# Tuning a minibinder against a cAMP-binding domain

The surface this binder covers is mostly helical: a patch of leucines and methionines, bordered by acidic, basic and uncharged polar side chains. It belongs to a Bacteroidota cAMP-binding domain, from either CRP or a regulatory subunit of cAMP-dependent protein kinase.

Target sequence: MTGVSEIKRSLLSVHQFSEEQLSLFTDRVIFNSLKKKDLLIKENQVSDGIAFILTGSFRVFKKSNNKELTIKFFVENNWMADLESLLTQQPSKNYIEAIEDSEIASITLRDIHMLMDSHPCFRMLNGLLSDLTIPTSYIATISSKNPDERYKELLLKHPQWVNRFPQMLIASYLGMTPETLSRVRARMK

Starting binder, 63 residues: MKRLLRFIFFYLLELLYQGNSRRFFKDFREVFEIAKRGGMSPEEFMEIFEEVAEEFKEEVKRR

Modelled complex:
Amino acid sequence: MTGVSEIKRSLLSVHQFSEEQLSLFTDRVIFNSLKKKDLLIKENQVSDGIAFILTGSFRVFKKSNNKELTIKFFVENNWMADLESLLTQQPSKNYIEAIEDSEIASITLRDIHMLMDSHPCFRMLNGLLSDLTIPTSYIATISSKNPDERYKELLLKHPQWVNRFPQMLIASYLGMTPETLSRVRARMK
Amino acid sequence: MKRLLRFIFFYLLELLYQGNSRRFFKDFREVFEIAKRGGMSPEEFMEIFEEVAEEFKEEVKRR
């Protein structure tokens, strides 16, 4: 009940779907639970759909030179997918990992297309894509900024992330060590 | 690839229509690079974008 209501609210945020139309969508959704550190998307998997976060949170990361490079976070009421794998239908190069015990609802791209074929109103689901796109080069964007600037920008754009996620993951996202982040945060008090 | 790409192009054009040109160019470039890595030629990519842009123009007229 509660999970279905949240999905319907998300759909209504992009188009005024009727209750019948909302049910057509939610009838195709599959609910899953993931534990902390479970991977929604593993290396070498091809993505076949999108997932809605009912409770919990996720991050997107890449592995490079024995380091994990955190490039995005997702929280409740976000839709998530590996857009590159979904679009190309080639294995994913990104990992999508649960940061905490999480509950999600998934729907396949195939089912979305079937809905669009039978009910043209579902073309308005393109509004959900705002959650899915990942800025081309977040790391390149922040590499020209000092640590204080990186942290201030994050506080301005996503204040809830800073206090919700482990400091190690925030540091990874900002391209700095946990020690540097600790010093930066102390300077901002 | 083509069907999802058309879906994404409507999203991108909506960004541009709303005046969010900075986000549009960032996301457009990423999608272009993804499509290229997936084997789509720049010519085919732009042909699809142009088709969707015409469809978007007709939709905007109805608003």

At the start, the binder's first helix lays L4, F7 and I8 across a patch that includes target L86, L87, M116 and L129. Its second helix sets I34 against target E84 and L87. Salt bridges join binder R3 to target D117 and binder R37 to target E84.

Nothing here has been measured; every structure and effect on binding is a model's prediction. Each mutant is compared with its parent, the best design so far.

## 1. R23->L + K26->Q

What's the likely effect of R23->L + K26->Q?

Result: A predicted loss in binding.

In the parent, R23 on the second helix hydrogen-bonds to target T133 and the backbone of S130, while binder K26 has no stable partner. The mutant cannot be placed reliably. Leucine cannot make arginine's hydrogen bonds, a plausible cause, though the two changes are not separated.

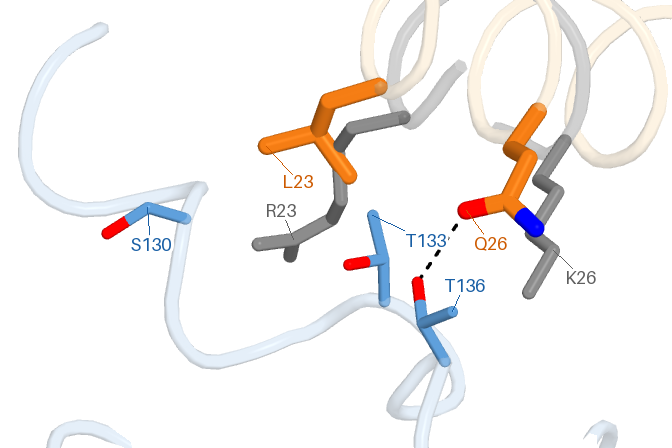
R23->L + K26->Q, with old side chains in gray, new ones in orange, and target S130, T133 and T136 in blue. Only one of the repeated predictions is pictured each time, with dashes for its possible hydrogen bonds; the text counts only contacts that most of the models share.

## 2. R3->E + Y11->F

If we introduce R3->E + Y11->F, what happens to binding?

Result: Predicted binding decreases sharply.

On the parent's first helix, R3 rests against target H113 and pairs with D117, while Y11 lies on target L129 and S130. No convincing arrangement emerges for the mutant. Glutamate may be repelled by D117, but losing tyrosine's hydroxyl could also matter.

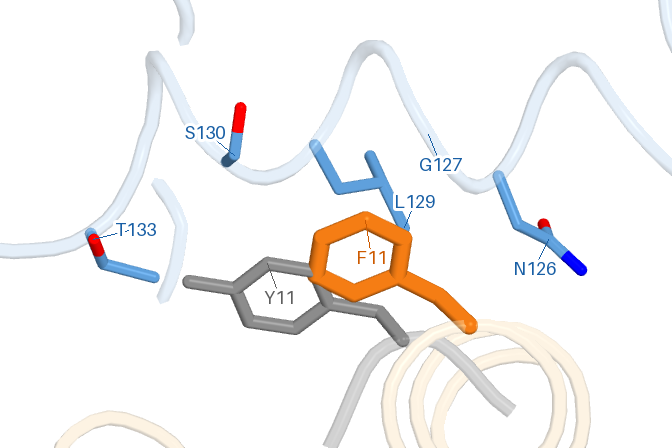
Y11->F with target N126, G127, L129, S130 and T133.

## 3. Y11->H

Does the Y11->H mutant hold on to the target more tightly?

Result: Seemingly not; its modelled grip loosens.

Histidine is smaller and more polar than tyrosine, so it may cover target L129 and S130 less well. With the mutant's placement uncertain, that remains an inference. The starting design stays the parent.

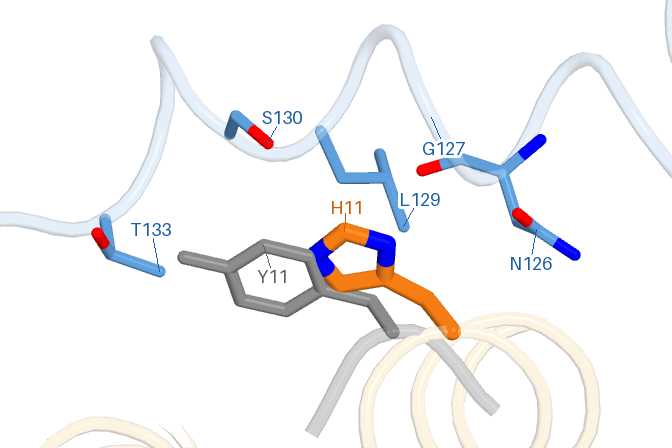
Y11->H with target N126, G127, L129, S130 and T133.

## 4. D27->E

What's D27->E likely to do to binding?

Result: It is predicted to enhance it.

D27, on the second helix, touches and hydrogen-bonds to target T133. Glutamate, one carbon longer, only grazes target L129, but the first helix's contacts shift. Binder F7 trades packing against target L125, N126 and L129 for contact with H113 and a backbone hydrogen bond to N126. Binder F10 now meets target R123.

The gain may come from this resettling more than from glutamate's own contact. E27 is carried forward.

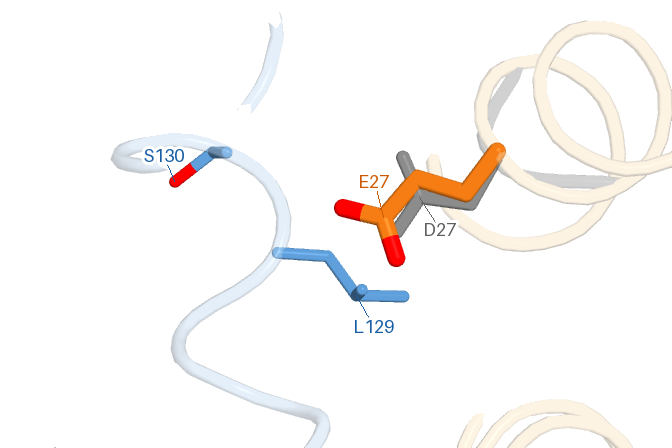
D27->E with target L129 and S130, the old binder overlaid on the new pose.

## 5. L4->W

If we swap in L4->W, does the binder hold on any differently?

Result: Yes, it is predicted to hold on better.

L4, on the first helix, sits against target L86, L87 and L109. Tryptophan keeps those partners, reaches H113 and hydrogen-bonds to N126. Nearby, binder R3 leaves target H113 and binder F7 picks up target D117.

Tryptophan's broad ring and its NH seem well suited to a greasy site with a polar rim. W4 joins the parent.

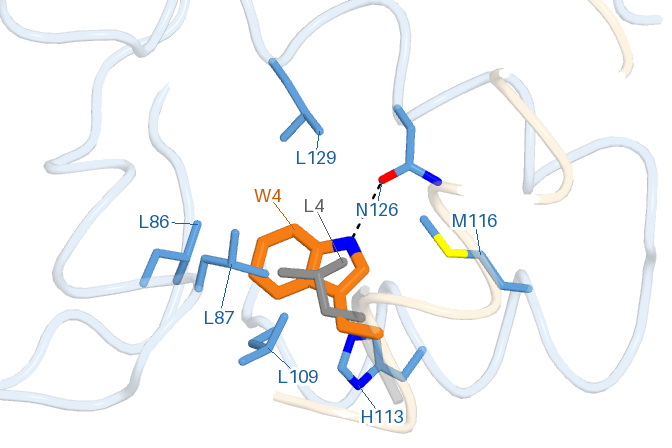
L4->W with target L86, L87, L109, H113, M116, N126 and L129.

## 6. R23->T

Does R23->T bring about stronger binding than the parent's?

Result: No, predicted binding weakens greatly.

In this parent, R23 hydrogen-bonds to the backbone of target G127. Threonine makes no lasting contact and is probably too short to span the gap. Leucine, tried here earlier, also lacks arginine's reach.

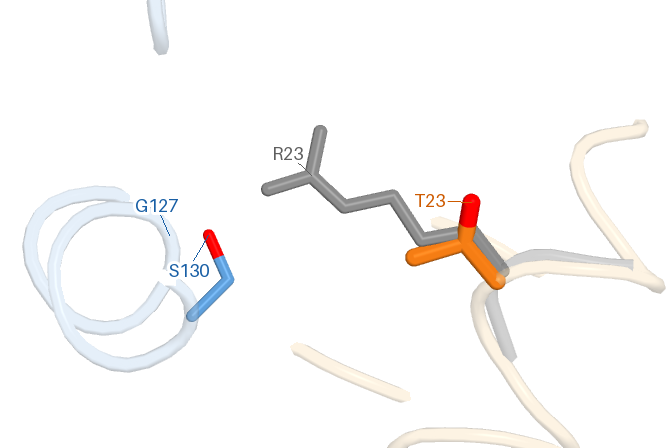
R23->T with target G127 and S130.

## 7. E14->D + K26->L

What's the likely effect of E14->D + K26->L?

Result: A large predicted loss in binding.

The parent's E14, on the first helix, leans on target M124, and its K26, on the second, brushes target S130. The mutant has no dependable pose. Aspartate may fall short of M124, or leucine may suit the interface edge poorly; neither can be singled out.

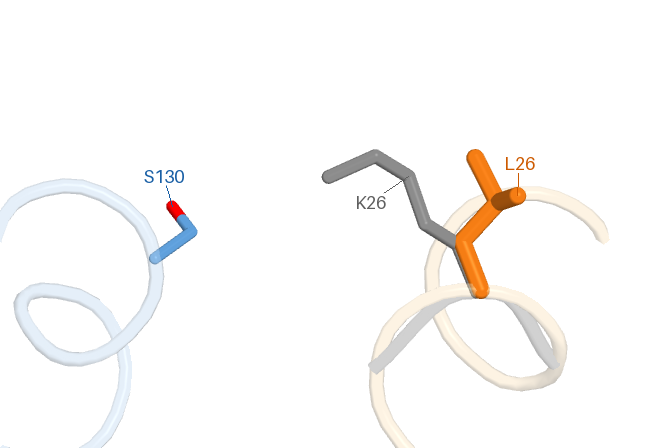
K26->L with target S130, the mutant overlaid on the parent's pose.

## 8. G38->H

If we introduce G38->H, what happens to binding?

Result: Predicted binding decreases steeply.

G38, on the second helix, hydrogen-bonds through its backbone to target Q90. Histidine instead presses against T88 and Q90. Meanwhile, binder M1, F7 and R37 lose their packing against target L87, D117 and E84, respectively. The added bulk may nudge the binder out of its seat.

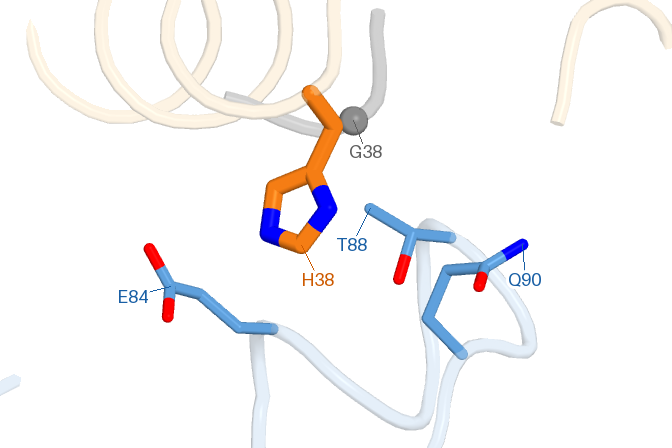
G38->H with target E84, T88 and Q90.

## 9. F7->H + E59->Q

Does the F7->H + E59->Q mutant hold on more tightly?

Result: Seemingly yes; its modelled grip tightens.

Binder F7 lies against target H113, M116 and D117. Histidine nestles against M116, D117 and R123, hydrogen-bonding to the last two. On the third helix, E59 gives up a salt bridge with target R123, which glutamine only skims.

A ring that can donate and accept hydrogen bonds plausibly suits this charged spot, but the gain belongs to the pair. Both changes are kept.

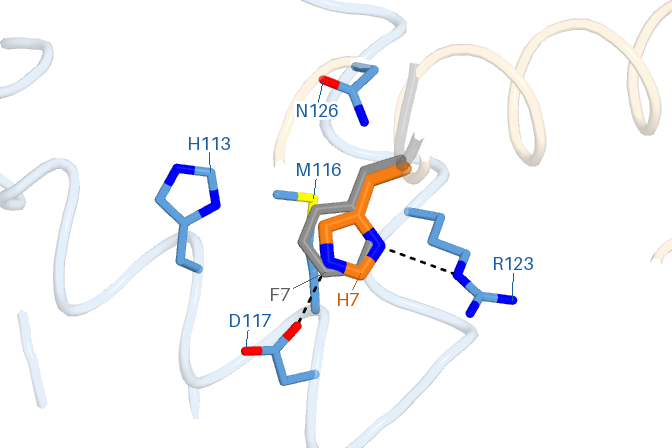
F7->H with target H113, M116, D117, R123 and N126.

## 10. I8->R + E14->M

What's I8->R + E14->M likely to do to binding?

Result: It is expected to diminish it.

In the parent, I8 contacts target N126 and L129, and E14 contacts target M124. Neither replacement finds a steady partner, and the binder sits differently. A charge beside L129 may be unwelcome, though the change at binder position 14 could contribute.

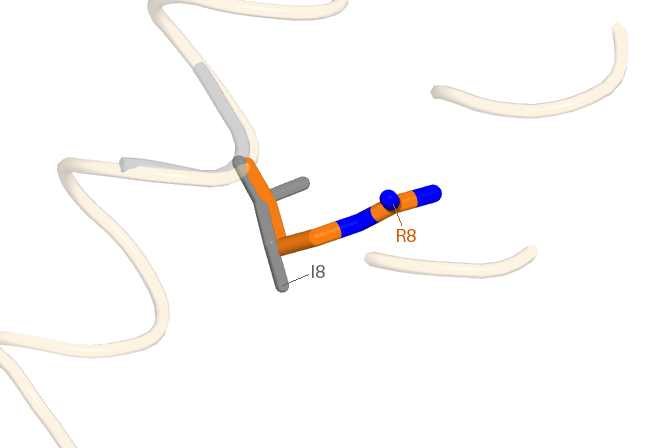
I8->R, the old binder overlaid on the new pose, with no target residue close enough to draw.

## 11. W4->L + H7->F

If we swap in W4->L + H7->F, does the binder hold on any differently?

Result: Yes, it is predicted to lose much of its hold.

Restoring these starting residues removes the groups that hydrogen-bond to target N126, D117 and R123, and leaves the binder without a reliable placement. That fits the earlier gains, without showing how much each position contributes. W4 and H7 stay.

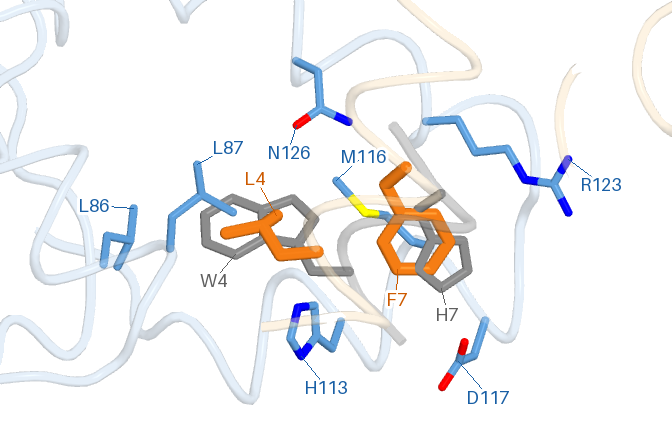
W4->L + H7->F with target L86, L87, H113, M116, D117, R123 and N126.

## 12. E30->L

Does E30->L bring about stronger binding than the parent's?

Result: Yes, stronger binding is predicted.

The parent's E30, on the second helix, makes only glancing contact with target S130 and T133. Leucine settles against both, although binder G38 loses its hydrogen bond to target Q90. Leucine may fit because it covers these small side chains without burying a charge. L30 is carried forward.

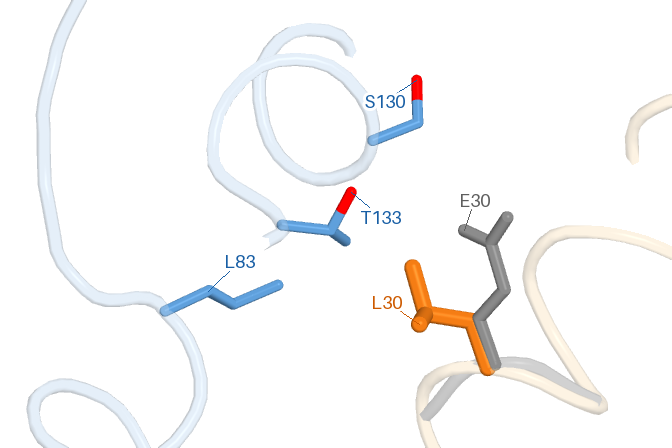
E30->L with target L83, S130 and T133.

## 13. R3->K

What's the likely effect of R3->K?

Result: A large predicted loss in binding.

Binder R3 forms a salt bridge with target D117. Lysine keeps the charge but holds no stable contact, and the binder shifts. Arginine's longer reach and forked hydrogen-bonding tip probably matter here.

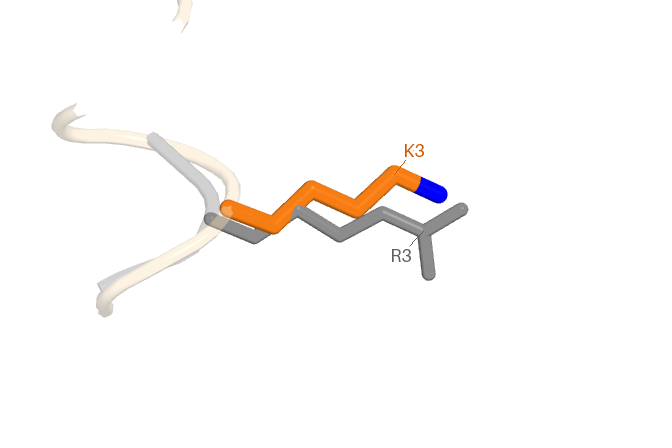
R3->K, the old binder overlaid on the new pose, with no target residue near enough to show.

## 14. R37->V

If we introduce R37->V, what happens to binding?

Result: Computed binding decreases greatly.

R37, on the second helix, both lies against target E84 and forms a salt bridge with it. Valine still touches E84 but carries no charge, which points to the lost bridge as the cause.

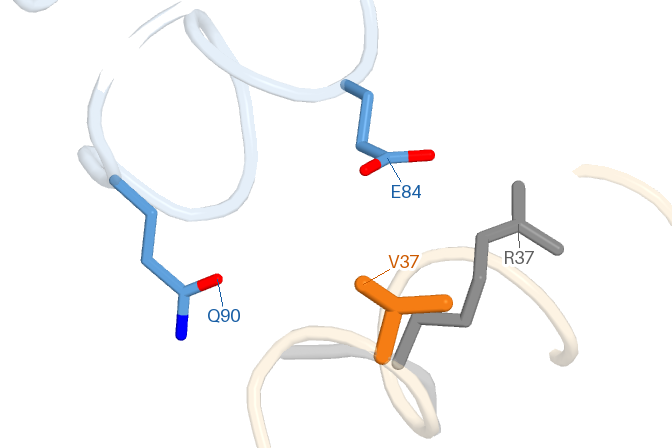
R37->V with target E84 and Q90.

## 15. E27->S

Does the E27->S mutant hold on more tightly?

Result: Seemingly not; its predicted grip loosens.

Binder E27 only brushes target S130. Serine has no consistent contact, and the binder adopts another pose. So faint a contact does not explain the loss. The parent keeps E27.

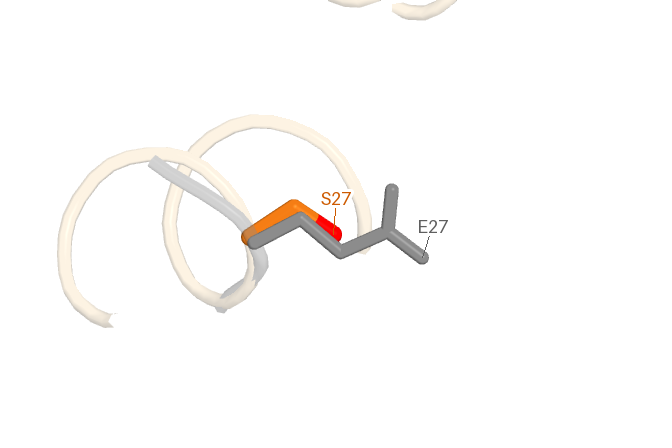
E27->S, the old binder overlaid on the new pose, with no target residue close enough to draw.

## The final design

The best design is mutant 12, which carries L4->W + F7->H + D27->E + E30->L + E59->Q. It is predicted to bind far better than the start, with a confidently modelled interface.

Final sequence: MKRWLRHIFFYLLELLYQGNSRRFFKEFRLVFEIAKRGGMSPEEFMEIFEEVAEEFKEQVKRR

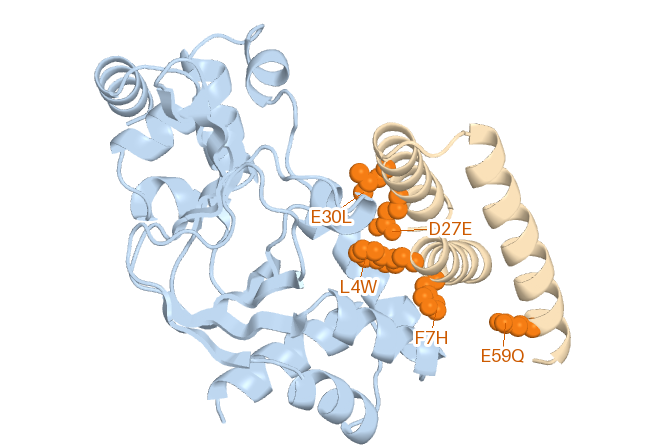
The final complex, with the target pale blue, the binder pale orange and side chains that differ from the start as orange spheres.

## What this target wants

On the binder's first helix, the predictions favor rings that both pack and hydrogen-bond. W4 covers target L86, L87 and L109 while bonding to N126. H7, gained together with Q59, links target D117 and R123. Binder I8 and Y11 extend the packing around target N126.

On the second helix, they favor leucine at 30 against target S130 and T133, and glutamate over aspartate or serine at 27, for reasons the contacts leave unclear. Binder I34, never varied, covers target L83, E84 and L87.

Arginines appear to anchor the edges: binder R3 to target D117, R37 to target E84, and R23 to the backbone of target G127. The predictions argue against replacing them, even with lysine at 3, and against histidine at 11 or 38. Arginine at 8 and aspartate or methionine at 14 also look unpromising, though each is tested only alongside another change.